Student: What are we starting from?

The target, a mosquito PID domain-containing protein: MALRLRKDVQKASYYVWFLGAQEAKGLRGSRVLLPVIPRLIERSKEHEPLKVTLQISHKGLKIIQGSAKHFIPHGAITCSVQTEDIVACILLLYNPATKCPLHVHAYRCDSEATAQALHEQLQILINRAENQKRFAELETRACEPGQIKPRDEIC

The starting 67-residue minibinder: QEESVEELEERAERVFERFRELGISEEDIRFYYVLHYLKEGLSNPEFREVGAEAIDYLEDELEELEQ

Predicted complex (target, then binder):
């Protein structure tokens, strides 16, 4: 008999449109992500969105844009949501100009089915026990770095 | 299991050395977010673990390149 211990992501490539990035106002929660999506859609109408390839593996998310390659470790993807053919996620990704450690990325897929598949793979990474534990620890410390004193002090 | 900043720094130095043996400079390794996670992981405890994960990724890339 074979032992199946854990579900993990299946390596897959997703050909999508990058709608843009914006600073996130919190580590997790659909309330952080959902308001940002309409803003990124509107901004994407000002110029042609970039075509990118997303590759998800057990190590994280690779983003390929022409010859440029970006890698986001699995523990840096804190949240994802799907709305129609769009997937958005929160990344632990520091911008030294703003000193904000969190950003939203949004991607338009070629279909709702593709968006669902991408979102489900991201959810596997996000829901890993070690990641959930670390995200909870980071929320306990959220009043110190980048988003100091969340609700009582505006960033 | 927590990796110390000194252990992470040592791993990072070895990774850059291995890239140099292949003729790949730090400028070429500047895969944008990967280098960011390394630098933040060395200086910011909140990024220590994701910095280590970025180094894990680079080590895997090196193994493929070194074959």
């Amino acid at each position: 008999m074979a032992l199946r211990l854990r579900k993990d992501v299946q390596k897959a490539s997703y050909y999508v449109w990058f709608l843009g990035a914006q600073e996130a106002k919190g580590l997790r929660g659909s309330r952080v992500l959902l308001p940002v999506i309409p803003r990124l859609i509107e901004r994407s109408k000002e110029h042609e969105p970039l075509k990118v390839t997303l590759q998800i593996s057990h190590k994280g998310l690779k983003i390929i844009q022409g010859s440029a390659k970006h890698f986001i470790p699995h523990g840096a993807i804190t949240c994802s949501v799907q709305t129609e053919d769009i997937v958005a996620c929160i990344l632990l990704l520091y911008n030294p100009a703003t000193k904000c450690p969190l950003h939203v990325h949004a991607y338009r897929c070629d279909s709702e089915a593709t968006a669902q598949a991408l979102h489900e793979q991201l959810q596997i990474l996000i829901n890993r026990a070690e990641n959930q534990k670390r995200f909870a620890e980071l929320e306990t410390r959220a009043c110190e770095p980048g988003q100091i004193k969340p609700r009582d002090e505006i960033c | 299991q927590e990796e110390s900043v000194e252990e992470l720094e040592e791993r990072a130095e070895r990774v850059f050395e291995r890239f140099r043996e292949l003729g790949i400079s730090e400028e070429d390794i500047r895969f944008y977010y990967v280098l960011h996670y390394l630098k933040e992981g060395l200086s910011n405890p909140e990024f220590r673990e994701v910095g280590a994960e970025a180094i894990d990724y680079l080590e895997d890339e090196l193994e493929e390149l070194e074959q």

Tutor: The binder rests on its second and third helices. Its Y33, V34 and Y37 cover the target's H70–P73 strand, and Y37 also reaches target L92 and L93. Binder V50 and E53 sit by target P73–A76, where a helix begins. All structures and binding effects here are model predictions, so experiments might disagree.

Student: What does E53K do?

Tutor: Predicted affinity decreases sharply. Binder E53 hydrogen-bonds to target H74 and the G75 backbone, whereas the lysine variant has no reliable pose. Lysine cannot accept hydrogen bonds, which may be the problem. The parent sequence stays.

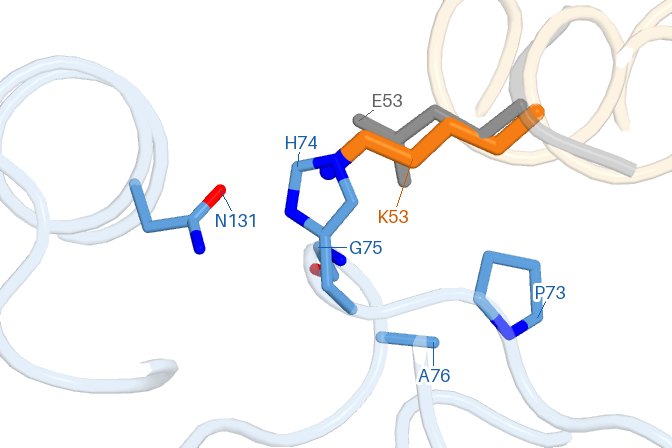
E53K overlaid on the earlier pose near target P73–A76, with the old side chain gray, the new orange and target residues blue. Only one of the repeated predictions is pictured each time, with dashes for its possible hydrogen bonds; the text follows the consensus of the predictions, so the two can differ.

Student: And I29S, in the loop before helix 2?

Tutor: It is predicted to strengthen binding greatly and becomes the parent sequence. Isoleucine makes no lasting contact, while serine touches target A68 and hydrogen-bonds with K69 and H70. Binder R30 also pairs backbones with K69. A small polar residue probably lets the loop settle against the strand.

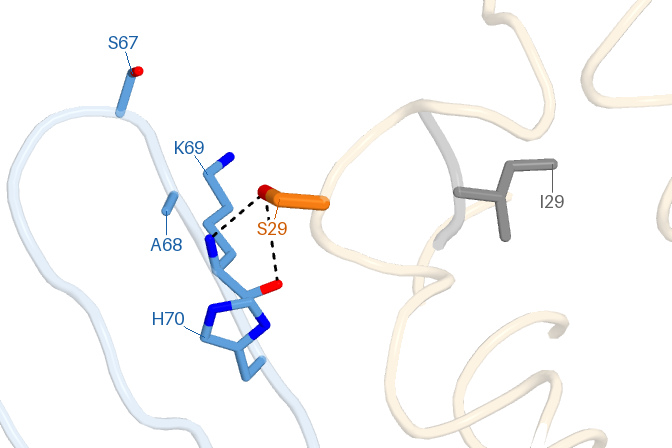
I29S by target S67–H70, with the old binder overlaid on the new pose.

Student: What about V34A?

Tutor: It underperforms badly in silico and is dropped. Valine rests against target F71, which alanine hardly reaches, and the loop's hydrogen bonds to target K69 disappear. In this sequence, valine may brace the loop.

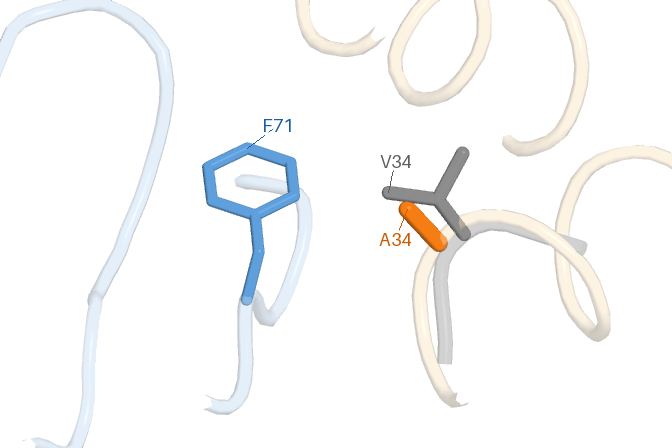
V34A beside target F71.

Student: Y32T/H36W/D56Y?

Tutor: Predicted affinity is about level, so the parent sequence stays. Binder positions 32 and 56 still touch target H70 and K59, respectively. W36 adds target P101 to the existing Y94 contact, with no net benefit evident.

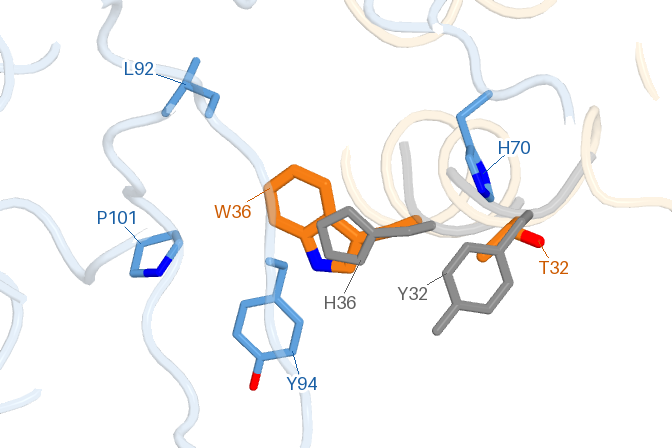
H36W and Y32T near target H70, L92, Y94 and P101.

Student: How does H36N/E53Q fare?

Tutor: Predicted affinity increases, and both changes carry forward. Binder N36 trades packing on target Y94 for a hydrogen bond to its backbone. Q53 loses a salt bridge to target R134 but keeps the G75 backbone bond and touches P73. Charge seems dispensable there, though either change could explain the gain.

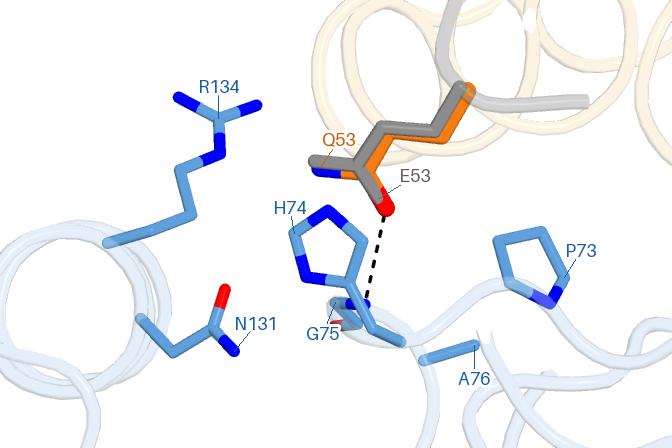
E53Q near target P73–A76, N131 and R134.

Student: And Y33W/V34A/F47M?

Tutor: It outperforms the parent sequence in silico and replaces it. Binder W33 keeps target H70, I72 and L93, and adds a hydrogen bond to H70. A34 touches target F71, while M47 keeps L92 but gives up Y94 and P101. S29 now pairs backbones with target K69. Alanine's earlier cost apparently depends on context, and no single change can claim this gain.

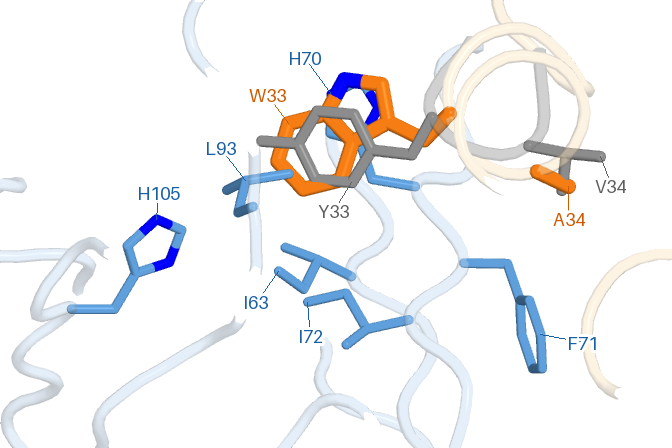
Y33W and V34A near target H70–I72 and L93.

Student: What happens with S29I/W33Y/E46I?

Tutor: That is predicted to weaken binding, so it is discarded. Binder I29 retains the K69 pairing, but Y33 lacks tryptophan's hydrogen bond to target H70, and I46 loses a backbone bond to target R134. Either loss could contribute.

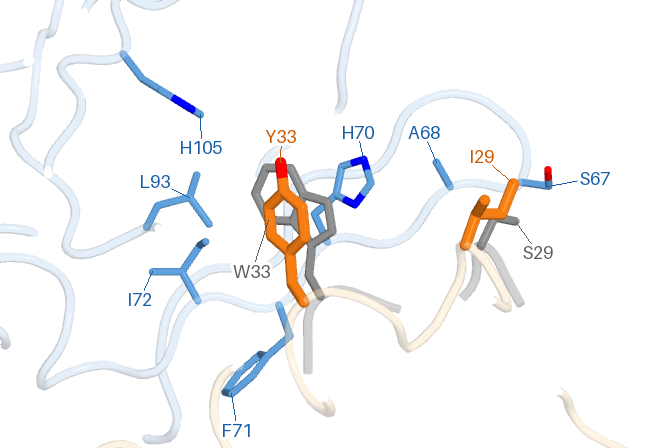
W33Y and S29I near target S67, A68, H70–I72 and L93.

Student: R30Q/E40R?

Tutor: Predicted binding is essentially unchanged, and neither is kept. Binder position 30 still lies against target K69, and 40 against Y94.

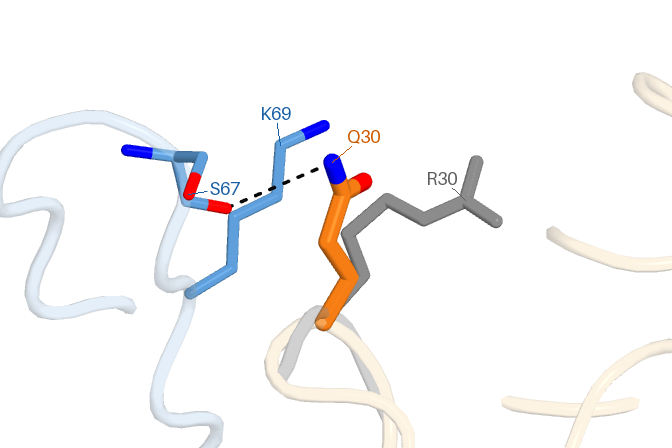
R30Q beside target S67 and K69.

Student: And E40R alone?

Tutor: Again, predicted affinity holds steady and the parent sequence remains. Both side chains lean on target Y94, suggesting that reach matters more than charge here.

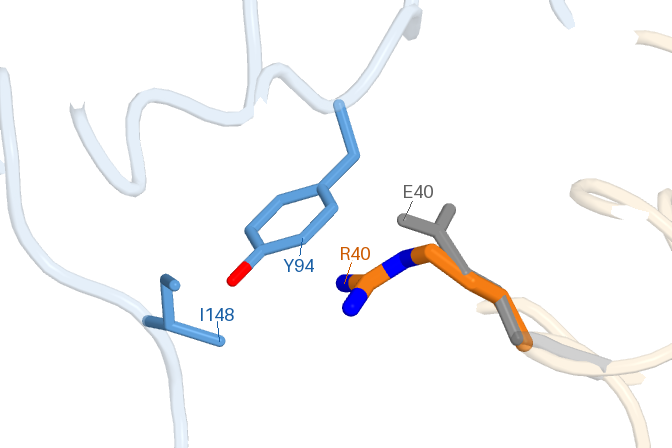
E40R near target Y94 and I148.

Student: What about R30V/E46A/Q53N?

Tutor: Predicted affinity decreases, and the step is rejected. Binder V30 only grazes target K69, while A46 preserves glutamate's contacts. N53 hydrogen-bonds to target H74 instead of the G75 backbone, perhaps because it is shorter. The S29–K69 and W33–H70 bonds to the target also vanish, so the cause is unclear.

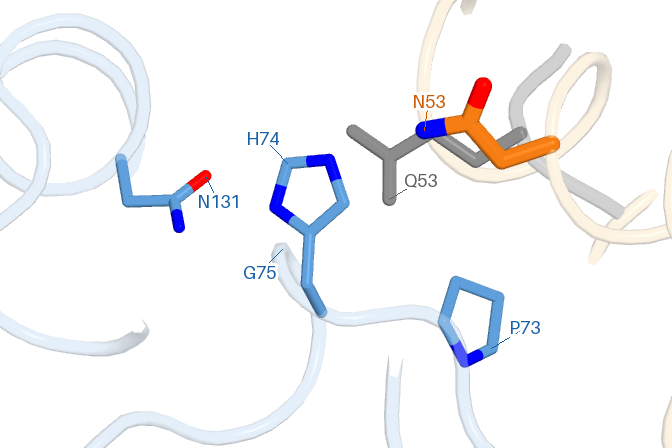
Q53N near target P73–G75 and N131.

Student: V50L, in helix 3?

Tutor: It ties with the parent sequence in silico and is not adopted. Leucine keeps target G75 and A76 and swaps P73 for L92 and R134, while binder M47 loses L92. The extra bulk seems merely to redistribute contacts.

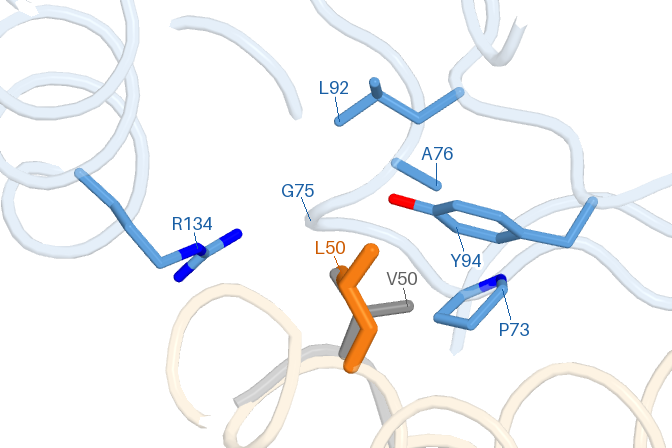
V50L among target P73, G75, A76, L92 and R134.

Student: E40K/Y57H/D60E?

Tutor: This step underperforms in silico and is set aside. Binder K40 and H57 still touch target Y94 and F71, respectively, but E60 loses aspartate's salt bridge to target K59. Binder W33's bond to H70 goes too. The lost bridge or the smaller ring at 57 could matter.

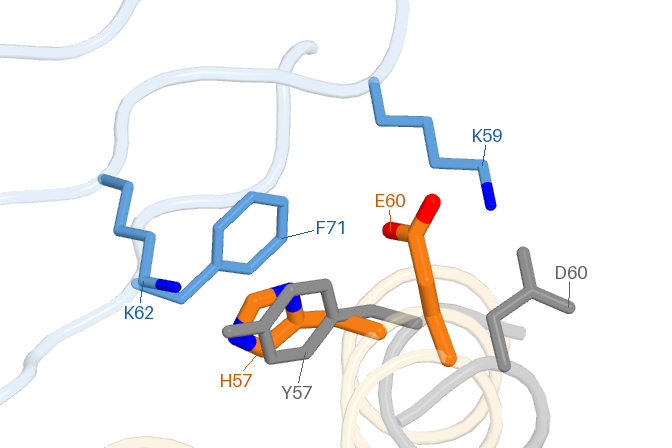
Y57H and D60E near target K59, K62 and F71.

Student: And S29G/A34N/Y57Q?

Tutor: It is predicted to weaken binding severely, so the parent sequence stands. The binder shifts: G29 bonds to target H70 instead of K69, N34 leaves F71, and W33 loses H70 and I72, though Q57 still touches F71. Loop flexibility and added polarity beside F71 are plausible causes.

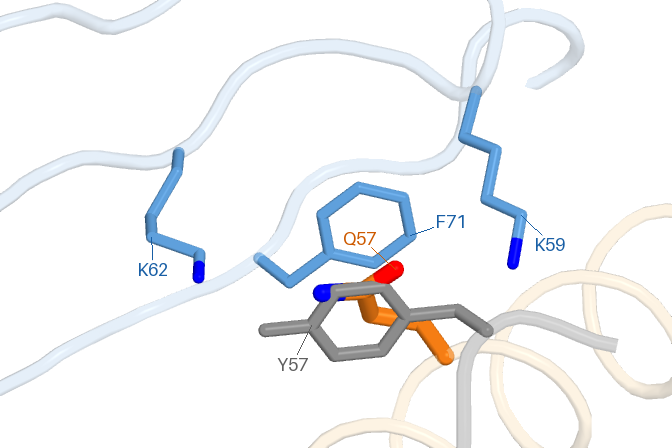
Y57Q near target K59, K62 and F71.

Student: What does R30K/Y57E do?

Tutor: Predicted affinity decreases, and both are dropped. Binder E57 still touches target F71 and gains salt bridges to K59 and K62, while K30 puts its positive charge near target K69. That repulsion, or losing the aromatic ring, may outweigh the bridges.

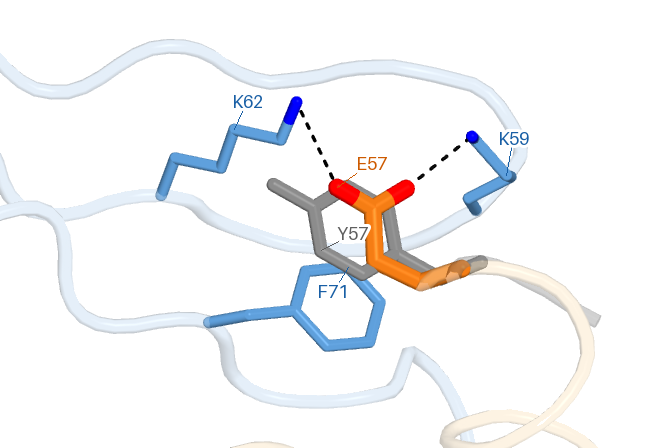
Y57E near target K59, K62 and F71.

Student: V50Q?

Tutor: Predicted affinity barely moves, so valine stays. Glutamine keeps target G75 and A76, gives up P73 and hydrogen-bonds to G75's backbone. The site appears to tolerate polarity.

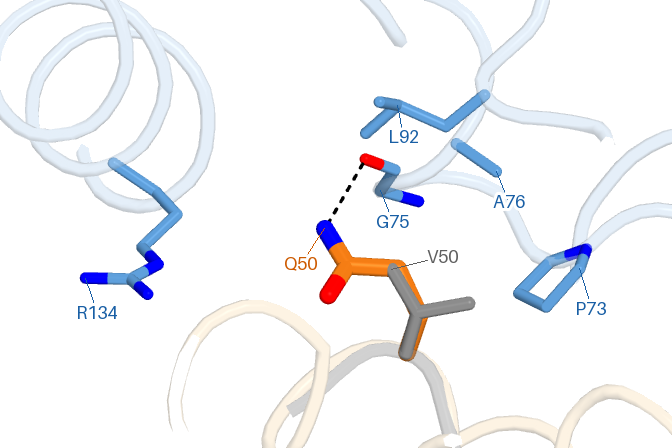
V50Q among target P73, G75, A76, L92 and R134.

Student: And E40A/Y57H?

Tutor: It underperforms in silico and is not kept. Binder A40 loses target Y94, H57 stays on F71, and the binder shifts, breaking W33's bond to H70. Every step replacing Y57 fares worse, which suggests tyrosine matters, though none changes it alone.

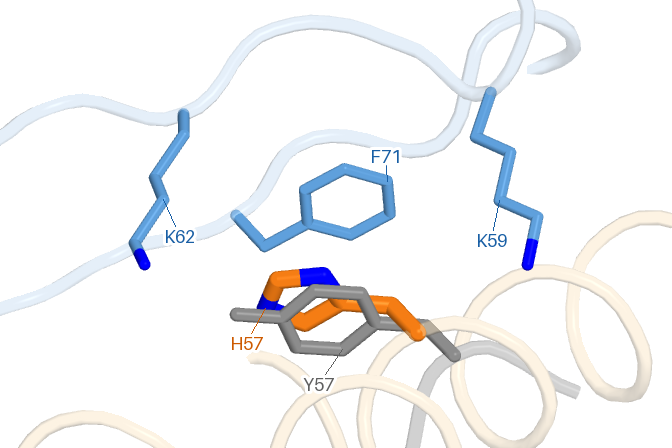
Y57H near target K59, K62 and F71.

Student: What about Y37S/M47F/Q53E?

Tutor: Predicted affinity decreases steeply, leaving no dependable pose, and the step is rejected. F47 and E53 both appear in earlier, well-docked binders, so suspicion falls on Y37S. Serine is too small to replace a ring that spans target I72, P73, A76, L92 and L93 and hydrogen-bonds to L92's backbone.

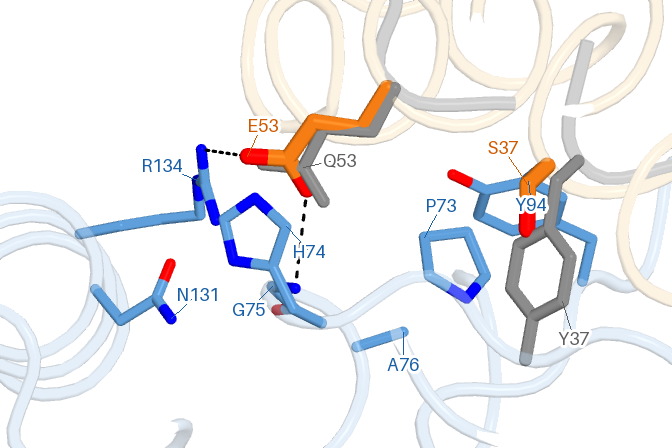
Q53E and Y37S near target P73–A76, Y94, N131 and R134.

Student: Which design comes out best?

Tutor: The one carrying I29S/Y33W/V34A/H36N/F47M/E53Q, which far outperforms the start in silico and has a confidently predicted interface: QEESVEELEERAERVFERFRELGISEEDSRFYWALNYLKEGLSNPEMREVGAQAIDYLEDELEELEQ

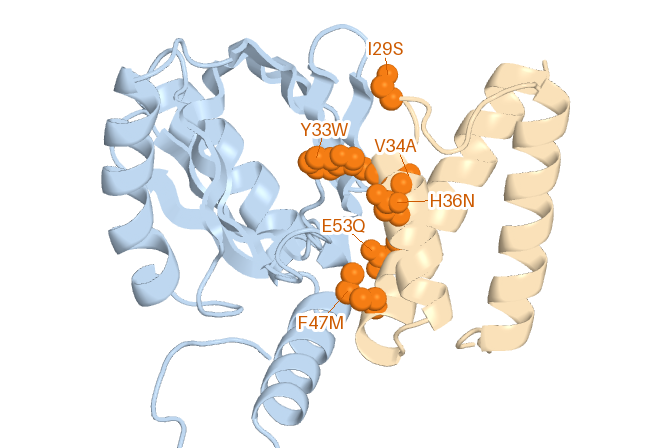
The final complex, with the target pale blue, the binder pale orange and side chains that differ from the start as orange spheres.

Student: So what does this target want?

Tutor: The predictions favor aromatic residues at binder 33 and 37, covering target H70, I72, L92 and L93, and probably tyrosine at 57 against F71. They favor serine at 29, with the loop hydrogen-bonded to target K69, and a hydrogen-bond acceptor such as glutamine at 53, long enough to reach the G75 backbone. Position 34 seems to suit a small nonpolar residue, with the choice depending on the surrounding sequence, and aspartate at 60 pairs with target K59. Position 40 accepts either charge, and 50 takes valine, leucine or glutamine.

They argue against lysine at 53 and, less directly, against shrinking Y37 or adding polar residues beside target F71. Extra contacts or salt bridges alone do not guarantee higher predicted affinity.